Student: The target is a RidA family protein from Eubacteriales: MKTVVTESSKKRNAPYSPGVIHNGILYVSGQLALVPETGCVPEGGIHAHAAQALRNLDEVLCAAGVPRECVLQCRIYTPDVAYWDAINEEYVKYFGEHRPARVVVPSGPLHYGSLVEIEALAAVPGSGDGER

The starting minibinder is: SKLAKVIRETWDVYDKLESLRERIILMRGVYLYTNQESAEGRRRAARKFKRLIDEAEKRGELSEKAVRELRKLLKELQ

Predicted starting complex, target first:
Amino acid sequence: MKTVVTESSKKRNAPYSPGVIHNGILYVSGQLALVPETGCVPEGGIHAHAAQALRNLDEVLCAAGVPRECVLQCRIYTPDVAYWDAINEEYVKYFGEHRPARVVVPSGPLHYGSLVEIEALAAVPGSGDGER
Amino acid sequence: SKLAKVIRETWDVYDKLESLRERIILMRGVYLYTNQESAEGRRRAARKFKRLIDEAEKRGELSEKAVRELRKLLKELQ
Repeated sequence: MKTVVTESSKKRNAPYSPGVIHNGILYVSGQLALVPETGCVPEGGIHAHAAQALRNLDEVLCAAGVPRECVLQCRIYTPDVAYWDAINEEYVKYFGEHRPARVVVPSGPLHYGSLVEIEALAAVPGSGDGER
Repeated sequence: SKLAKVIRETWDVYDKLESLRERIILMRGVYLYTNQESAEGRRRAARKFKRLIDEAEKRGELSEKAVRELRKLLKELQ
């Protein structure tokens, strides 16, 4: 088992890791829409929140050396299903032709007033023999 | 920050690449580099990244465009 550390996580004293790798799978902790520099959600409503949460996912993927195309599953939490279309628009911009397994879950209020939280699982490339 | 710049540049290159194989080389090379805490470690990681690019090129896994973009990124990490 290997924990992932990010620059953002070094600034926090949280009781969880941004990600954990075990048996070739990266488990990504839920990413809220927090802007790393401010610790607050961005202005611009759901589109800005979804884009920011996906950028926060990028930080974890980069720290783990994992392409976006290796994301296997996304679980997306939102306090209101009315945000579905906006979330989907930003998701499609982010993943392009890649289509992870997905669920969008209507939740209660998310921490810090975030309108979205994204949890993911990804395959770590070259976790097998002979890869560098 | 420096690391934030590296992350942003990585994903800019990612968008210019066209195959999963090319993107795997990118992400692995960047991973090696970003996990270093010293200048000597980063120099060693950069040499490994160069080797990854050269070997992938020999195996026919990278387009000419991908080689150029990856080498450009590697130079900027210096």

Tutor: All structures and binding outcomes here are computed predictions, not measurements.

Student: Where does a design with the binder's tyrosine 14 to methionine and arginine 28 to histidine land relative to the start?

Tutor: Far below it in predicted binding. Tyr14 lies against the target's Pro67 and Arg68, hydrogen-bonding to Glu69 and the backbone of Arg68 and Glu69, while Arg28 only grazes the target. The mutant cannot be placed reliably, and this design cannot apportion the blame. The start remains the incumbent.

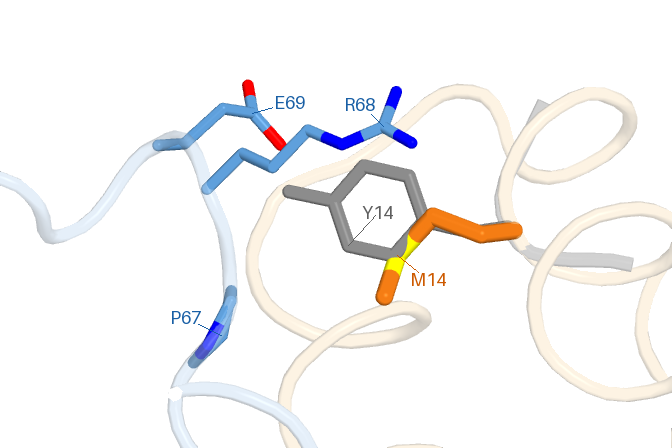
Tyrosine 14 to methionine, overlaid on the earlier pose, with the old side chain gray, the new orange, and target Pro67, Arg68 and Glu69 blue. Here and below, any dashes link polar atoms that lie close in one sampled model; the text follows the consensus of the predictions, so the two can differ.

Student: Does tyrosine 14 to phenylalanine help or hurt?

Tutor: It hurts predicted binding badly, leaving no trustworthy binding mode. Phenylalanine keeps the ring and lacks only the hydroxyl, suggesting that the hydrogen bonds to target Arg68 and Glu69 anchor helix 1.

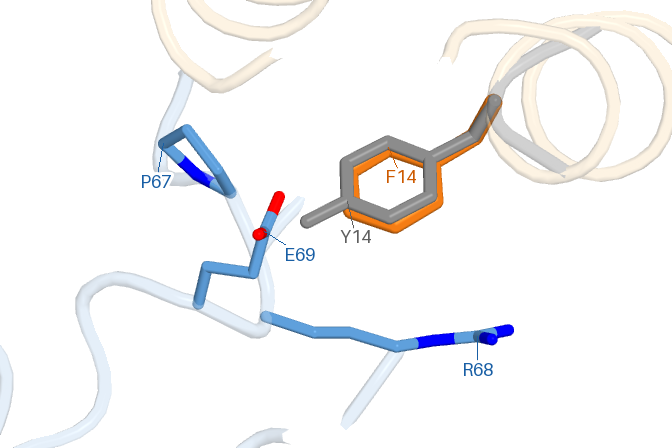
Tyrosine 14 to phenylalanine, overlaid on the earlier pose beside target Pro67, Arg68 and Glu69.

Student: Should isoleucine 7 to leucine go into affinity maturation?

Tutor: No; it is predicted to undermine binding severely. Both side chains rest on target Glu59 and Cys62 from helix 1, so the contacts do not explain the drop.

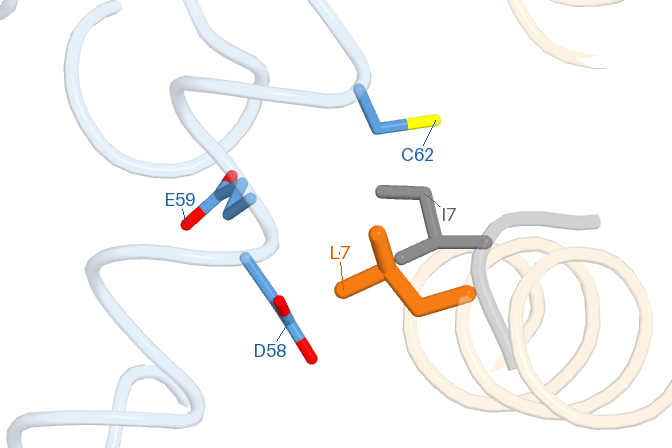
Isoleucine 7 to leucine, with target Asp58, Glu59 and Cys62.

Student: Where does alanine 4 to glycine land relative to the incumbent?

Tutor: On par, by prediction. Either residue in this helix 1 position merely brushes target Glu7, so the methyl group seems to add little. Alanine stays.

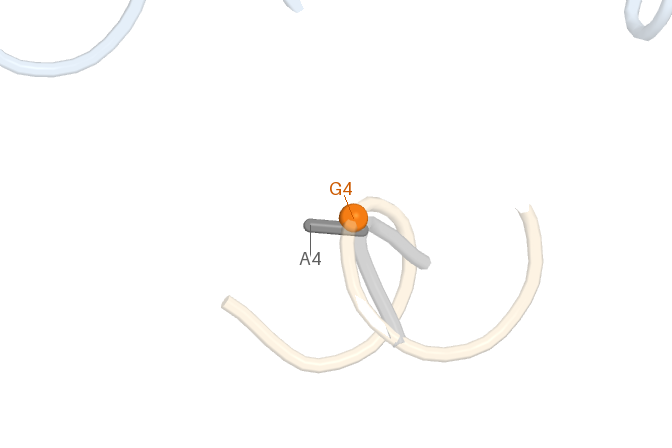
Alanine 4 to glycine, with no target residue near enough to show.

Student: Does methionine 27 to tyrosine help or hurt?

Tutor: It hurts greatly in the prediction. Met27, on helix 2, nestles against target Cys62, Gly65, Val66 and Pro67. With tyrosine, the binder's placement becomes uncertain; perhaps a rigid ring cannot fit where a flexible chain does.

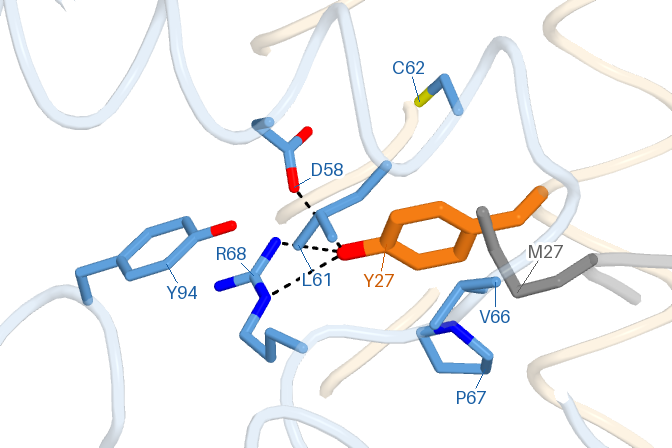
Methionine 27 to tyrosine, near target Leu61, Cys62, Val66 and Pro67.

Student: Should leucine 20 to arginine with arginine 23 to tryptophan go forward?

Tutor: No; predicted binding falls steeply. On helix 2, Leu20 contacts target Pro67 and Glu69, and Arg23 forms a salt bridge with that glutamate. The pair replaces both kinds of chemistry and yields no dependable complex. Either mutation could be responsible.

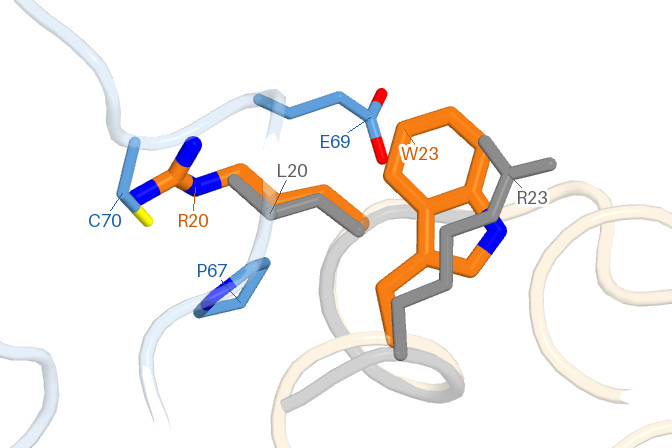
Leucine 20 to arginine and arginine 23 to tryptophan, overlaid on the earlier pose near target Pro67, Glu69 and Cys70.

Student: Where does tyrosine 31 to alanine land?

Tutor: Above the incumbent in predicted binding, so it takes over. Tyr31, on helix 2, hydrogen-bonds to target Lys2 and covers Ala63, Ala64 and Gly65; alanine only skims that stretch. Lost contacts do not explain a gain, though the ring may have crowded this surface.

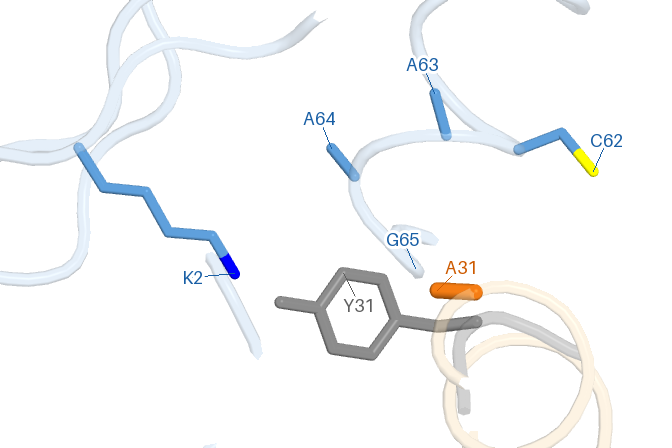
Tyrosine 31 to alanine, with target Lys2 and Cys62 through Gly65.

Student: Does leucine 20 to valine help or hurt?

Tutor: It hurts modelled binding. Valine keeps the contact with target Glu69 but loses Pro67, probably being too short to reach that nonpolar ring.

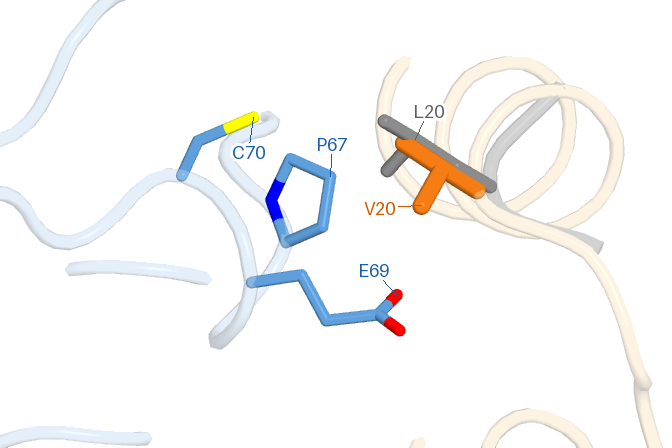
Leucine 20 to valine, with target Pro67, Glu69 and Cys70.

Student: Should arginine 28 to lysine go into affinity maturation?

Tutor: Optional; predicted binding is about the same. In the incumbent, Arg28 reaches from helix 2 to hydrogen-bond with the backbone of target Gly126, whereas lysine only grazes Gly65 and Ser127. That bond appears dispensable, but arginine stays.

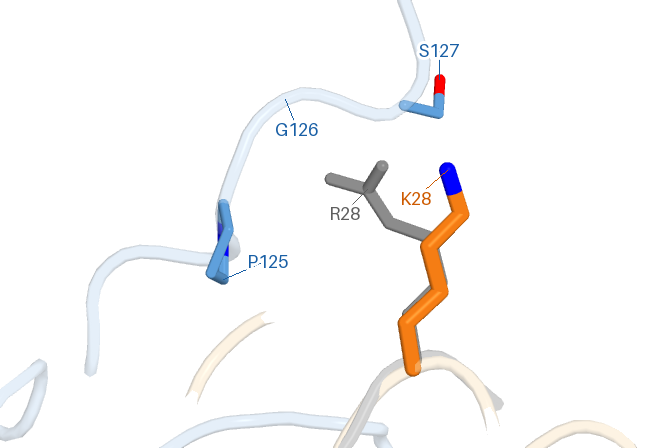
Arginine 28 to lysine, with target Pro125, Gly126 and Ser127.

Student: Where does arginine 23 to lysine with glutamine 36 to glutamate land?

Tutor: Above the incumbent, by prediction, and both carry forward. Lys23 keeps the salt bridge to target Glu69 and also lies against that residue, while the binder's Leu20 loses touch with it. Loop position 36 has no lasting target contact either way. Lysine may suit the glutamate better, but neither mutation is tested alone.

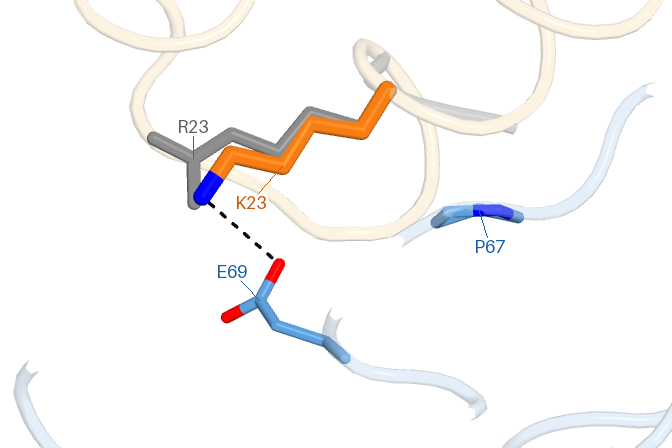
Arginine 23 to lysine, with target Pro67 and Glu69.

Student: Do leucine 3 to methionine and tyrosine 14 to lysine help or hurt?

Tutor: They hurt predicted binding severely. Position 3, on helix 1, still meets target Glu7. Lys14 trades tyrosine's contacts for a salt bridge with target Asp58, close to the like charge of Arg68. The binder's Trp11 gains a hydrogen bond to Asp58 but leaves target Leu61, Cys62 and Arg68. The earlier phenylalanine result makes losing tyrosine the likelier cause.

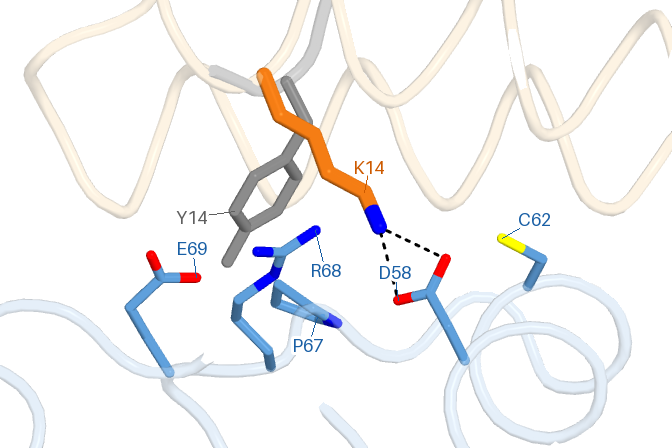
Tyrosine 14 to lysine, near target Asp58, Arg68 and Glu69.

Student: Should alanine 39 to glutamate go forward?

Tutor: Optional; computed binding seems unaffected. Neither residue at this helix 3 position engages the target steadily, and the incumbent stands.

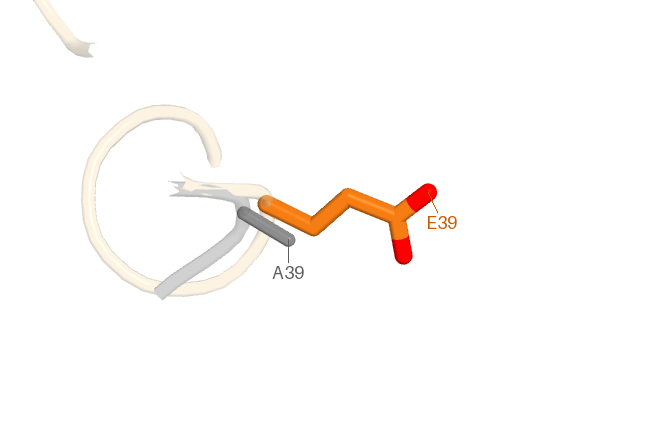
Alanine 39 to glutamate, with no target residue near enough to show.

Student: Where does threonine 34 to valine land?

Tutor: Higher in predicted binding, making it the new incumbent. Both residues only brush target Cys62 and Ala63 from helix 2, so the contacts offer no explanation. Replacing a hydroxyl with a methyl may suit those nonpolar neighbors.

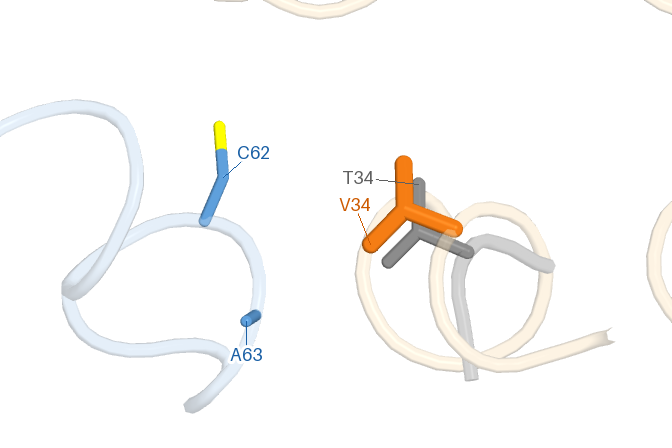
Threonine 34 to valine, with target Cys62 and Ala63.

Student: Do leucine 20 to tyrosine and arginine 28 to glycine help or hurt?

Tutor: They hurt, by prediction. Position 20 shifts from target Pro67 to Cys70, and Gly28 gives up light contact with target Pro125 and Gly126. The binder's Ile24 picks up Pro67 and its Ile7 picks up Glu59, apparently without compensating. The ring may fit poorly, or glycine may loosen helix 2.

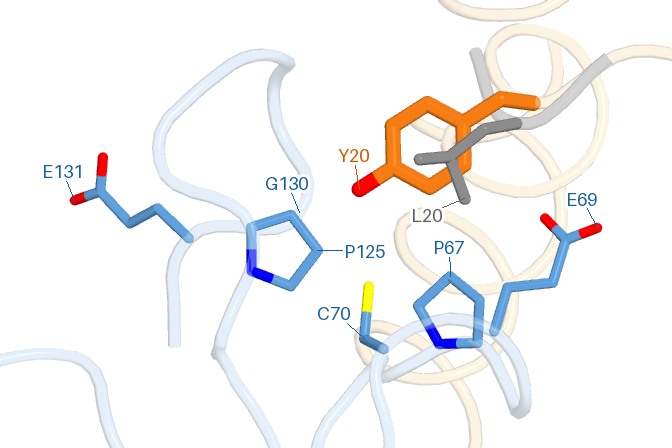
Leucine 20 to tyrosine, near target Pro67, Glu69 and Cys70.

Student: Should methionine 27 to glutamine with arginine 28 to glycine go into affinity maturation?

Tutor: No; expected binding drops sharply. Gln27 adds a hydrogen bond to the backbone of target Val66 but loses Cys62, and Gly28 only skims target Gly65. Helix 1 also sheds contacts with target Glu7, Leu61 and Cys62. A polar amide may suit this patch poorly, although glycine could share the blame.

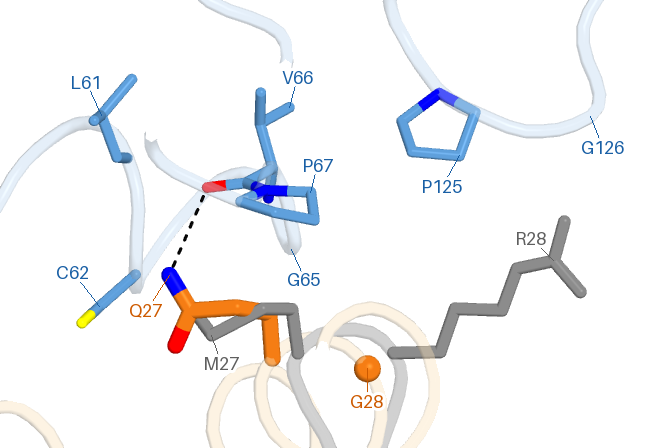
Methionine 27 to glutamine and arginine 28 to glycine, near target Cys62, Gly65, Val66 and Pro125.

Student: Where does tryptophan 11 to arginine land?

Tutor: Far below the incumbent in predicted binding. Trp11, on helix 1, spans target Asp58, Leu61, Cys62 and Arg68. Arginine meets target Arg55 and forms a salt bridge with Asp58 but abandons the rest. The binder's Thr10 also loses Cys62, and its Tyr14 loses the bond to Glu69's backbone. A charge pair seems a poor substitute for the broad ring.

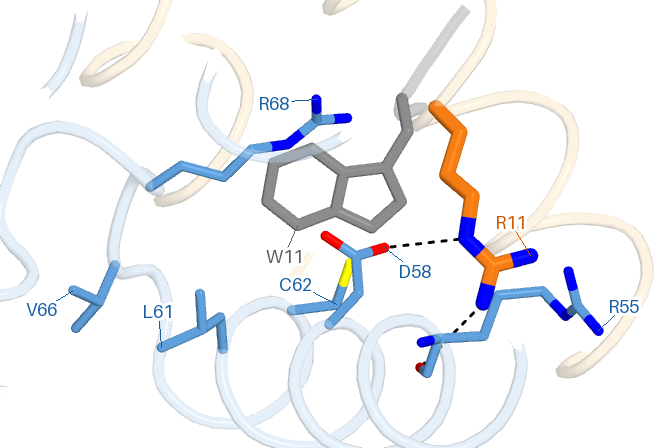
Tryptophan 11 to arginine, near target Arg55, Asp58, Leu61, Cys62 and Arg68.

Student: Which design is best overall?

Tutor: The one combining tyrosine 31 to alanine, arginine 23 to lysine, glutamine 36 to glutamate and threonine 34 to valine. It is predicted to bind far better than the start, with a confidently modelled interface.

Its sequence is: SKLAKVIRETWDVYDKLESLREKIILMRGVALYVNEESAEGRRRAARKFKRLIDEAEKRGELSEKAVRELRKLLKELQ

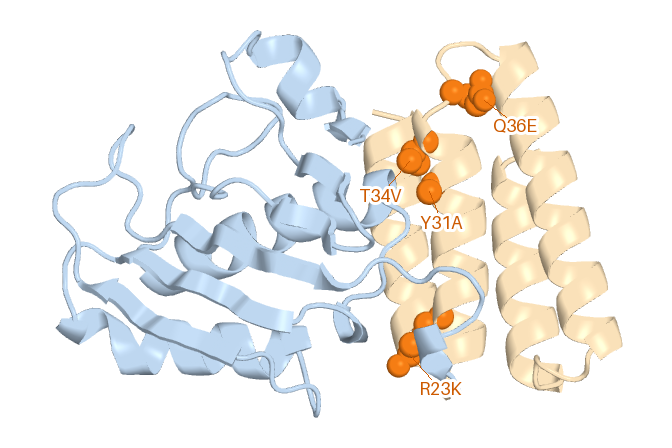
The final complex, with the target pale blue, the binder pale orange and the mutated side chains as orange spheres.

Student: What does this target want from a binder?

Tutor: The predictions favor nonpolar cover over target Cys62 and Pro67, edged with polar contacts. On helix 1, that means the broad ring of Trp11, the hydroxyl-bearing ring of Tyr14, and isoleucine rather than leucine at position 7. On helix 2, it means flexible, nonpolar Met27, leucine's reach at position 20, and a positive charge at 23 facing target Glu69.

In the final model, the binder's Asp15 and Glu37 also pair with target Arg68 and Lys10, and its Asn35 bonds to the backbone of target Ala63, though no mutation tests these.

The predictions prefer alanine to tyrosine at position 31 and valine to threonine at 34, and tolerate the single mutations tried at 4, 28 and 39. They argue against shortening Leu20, putting a ring or an amide at 27, or trading Trp11 or Tyr14 for a new salt bridge.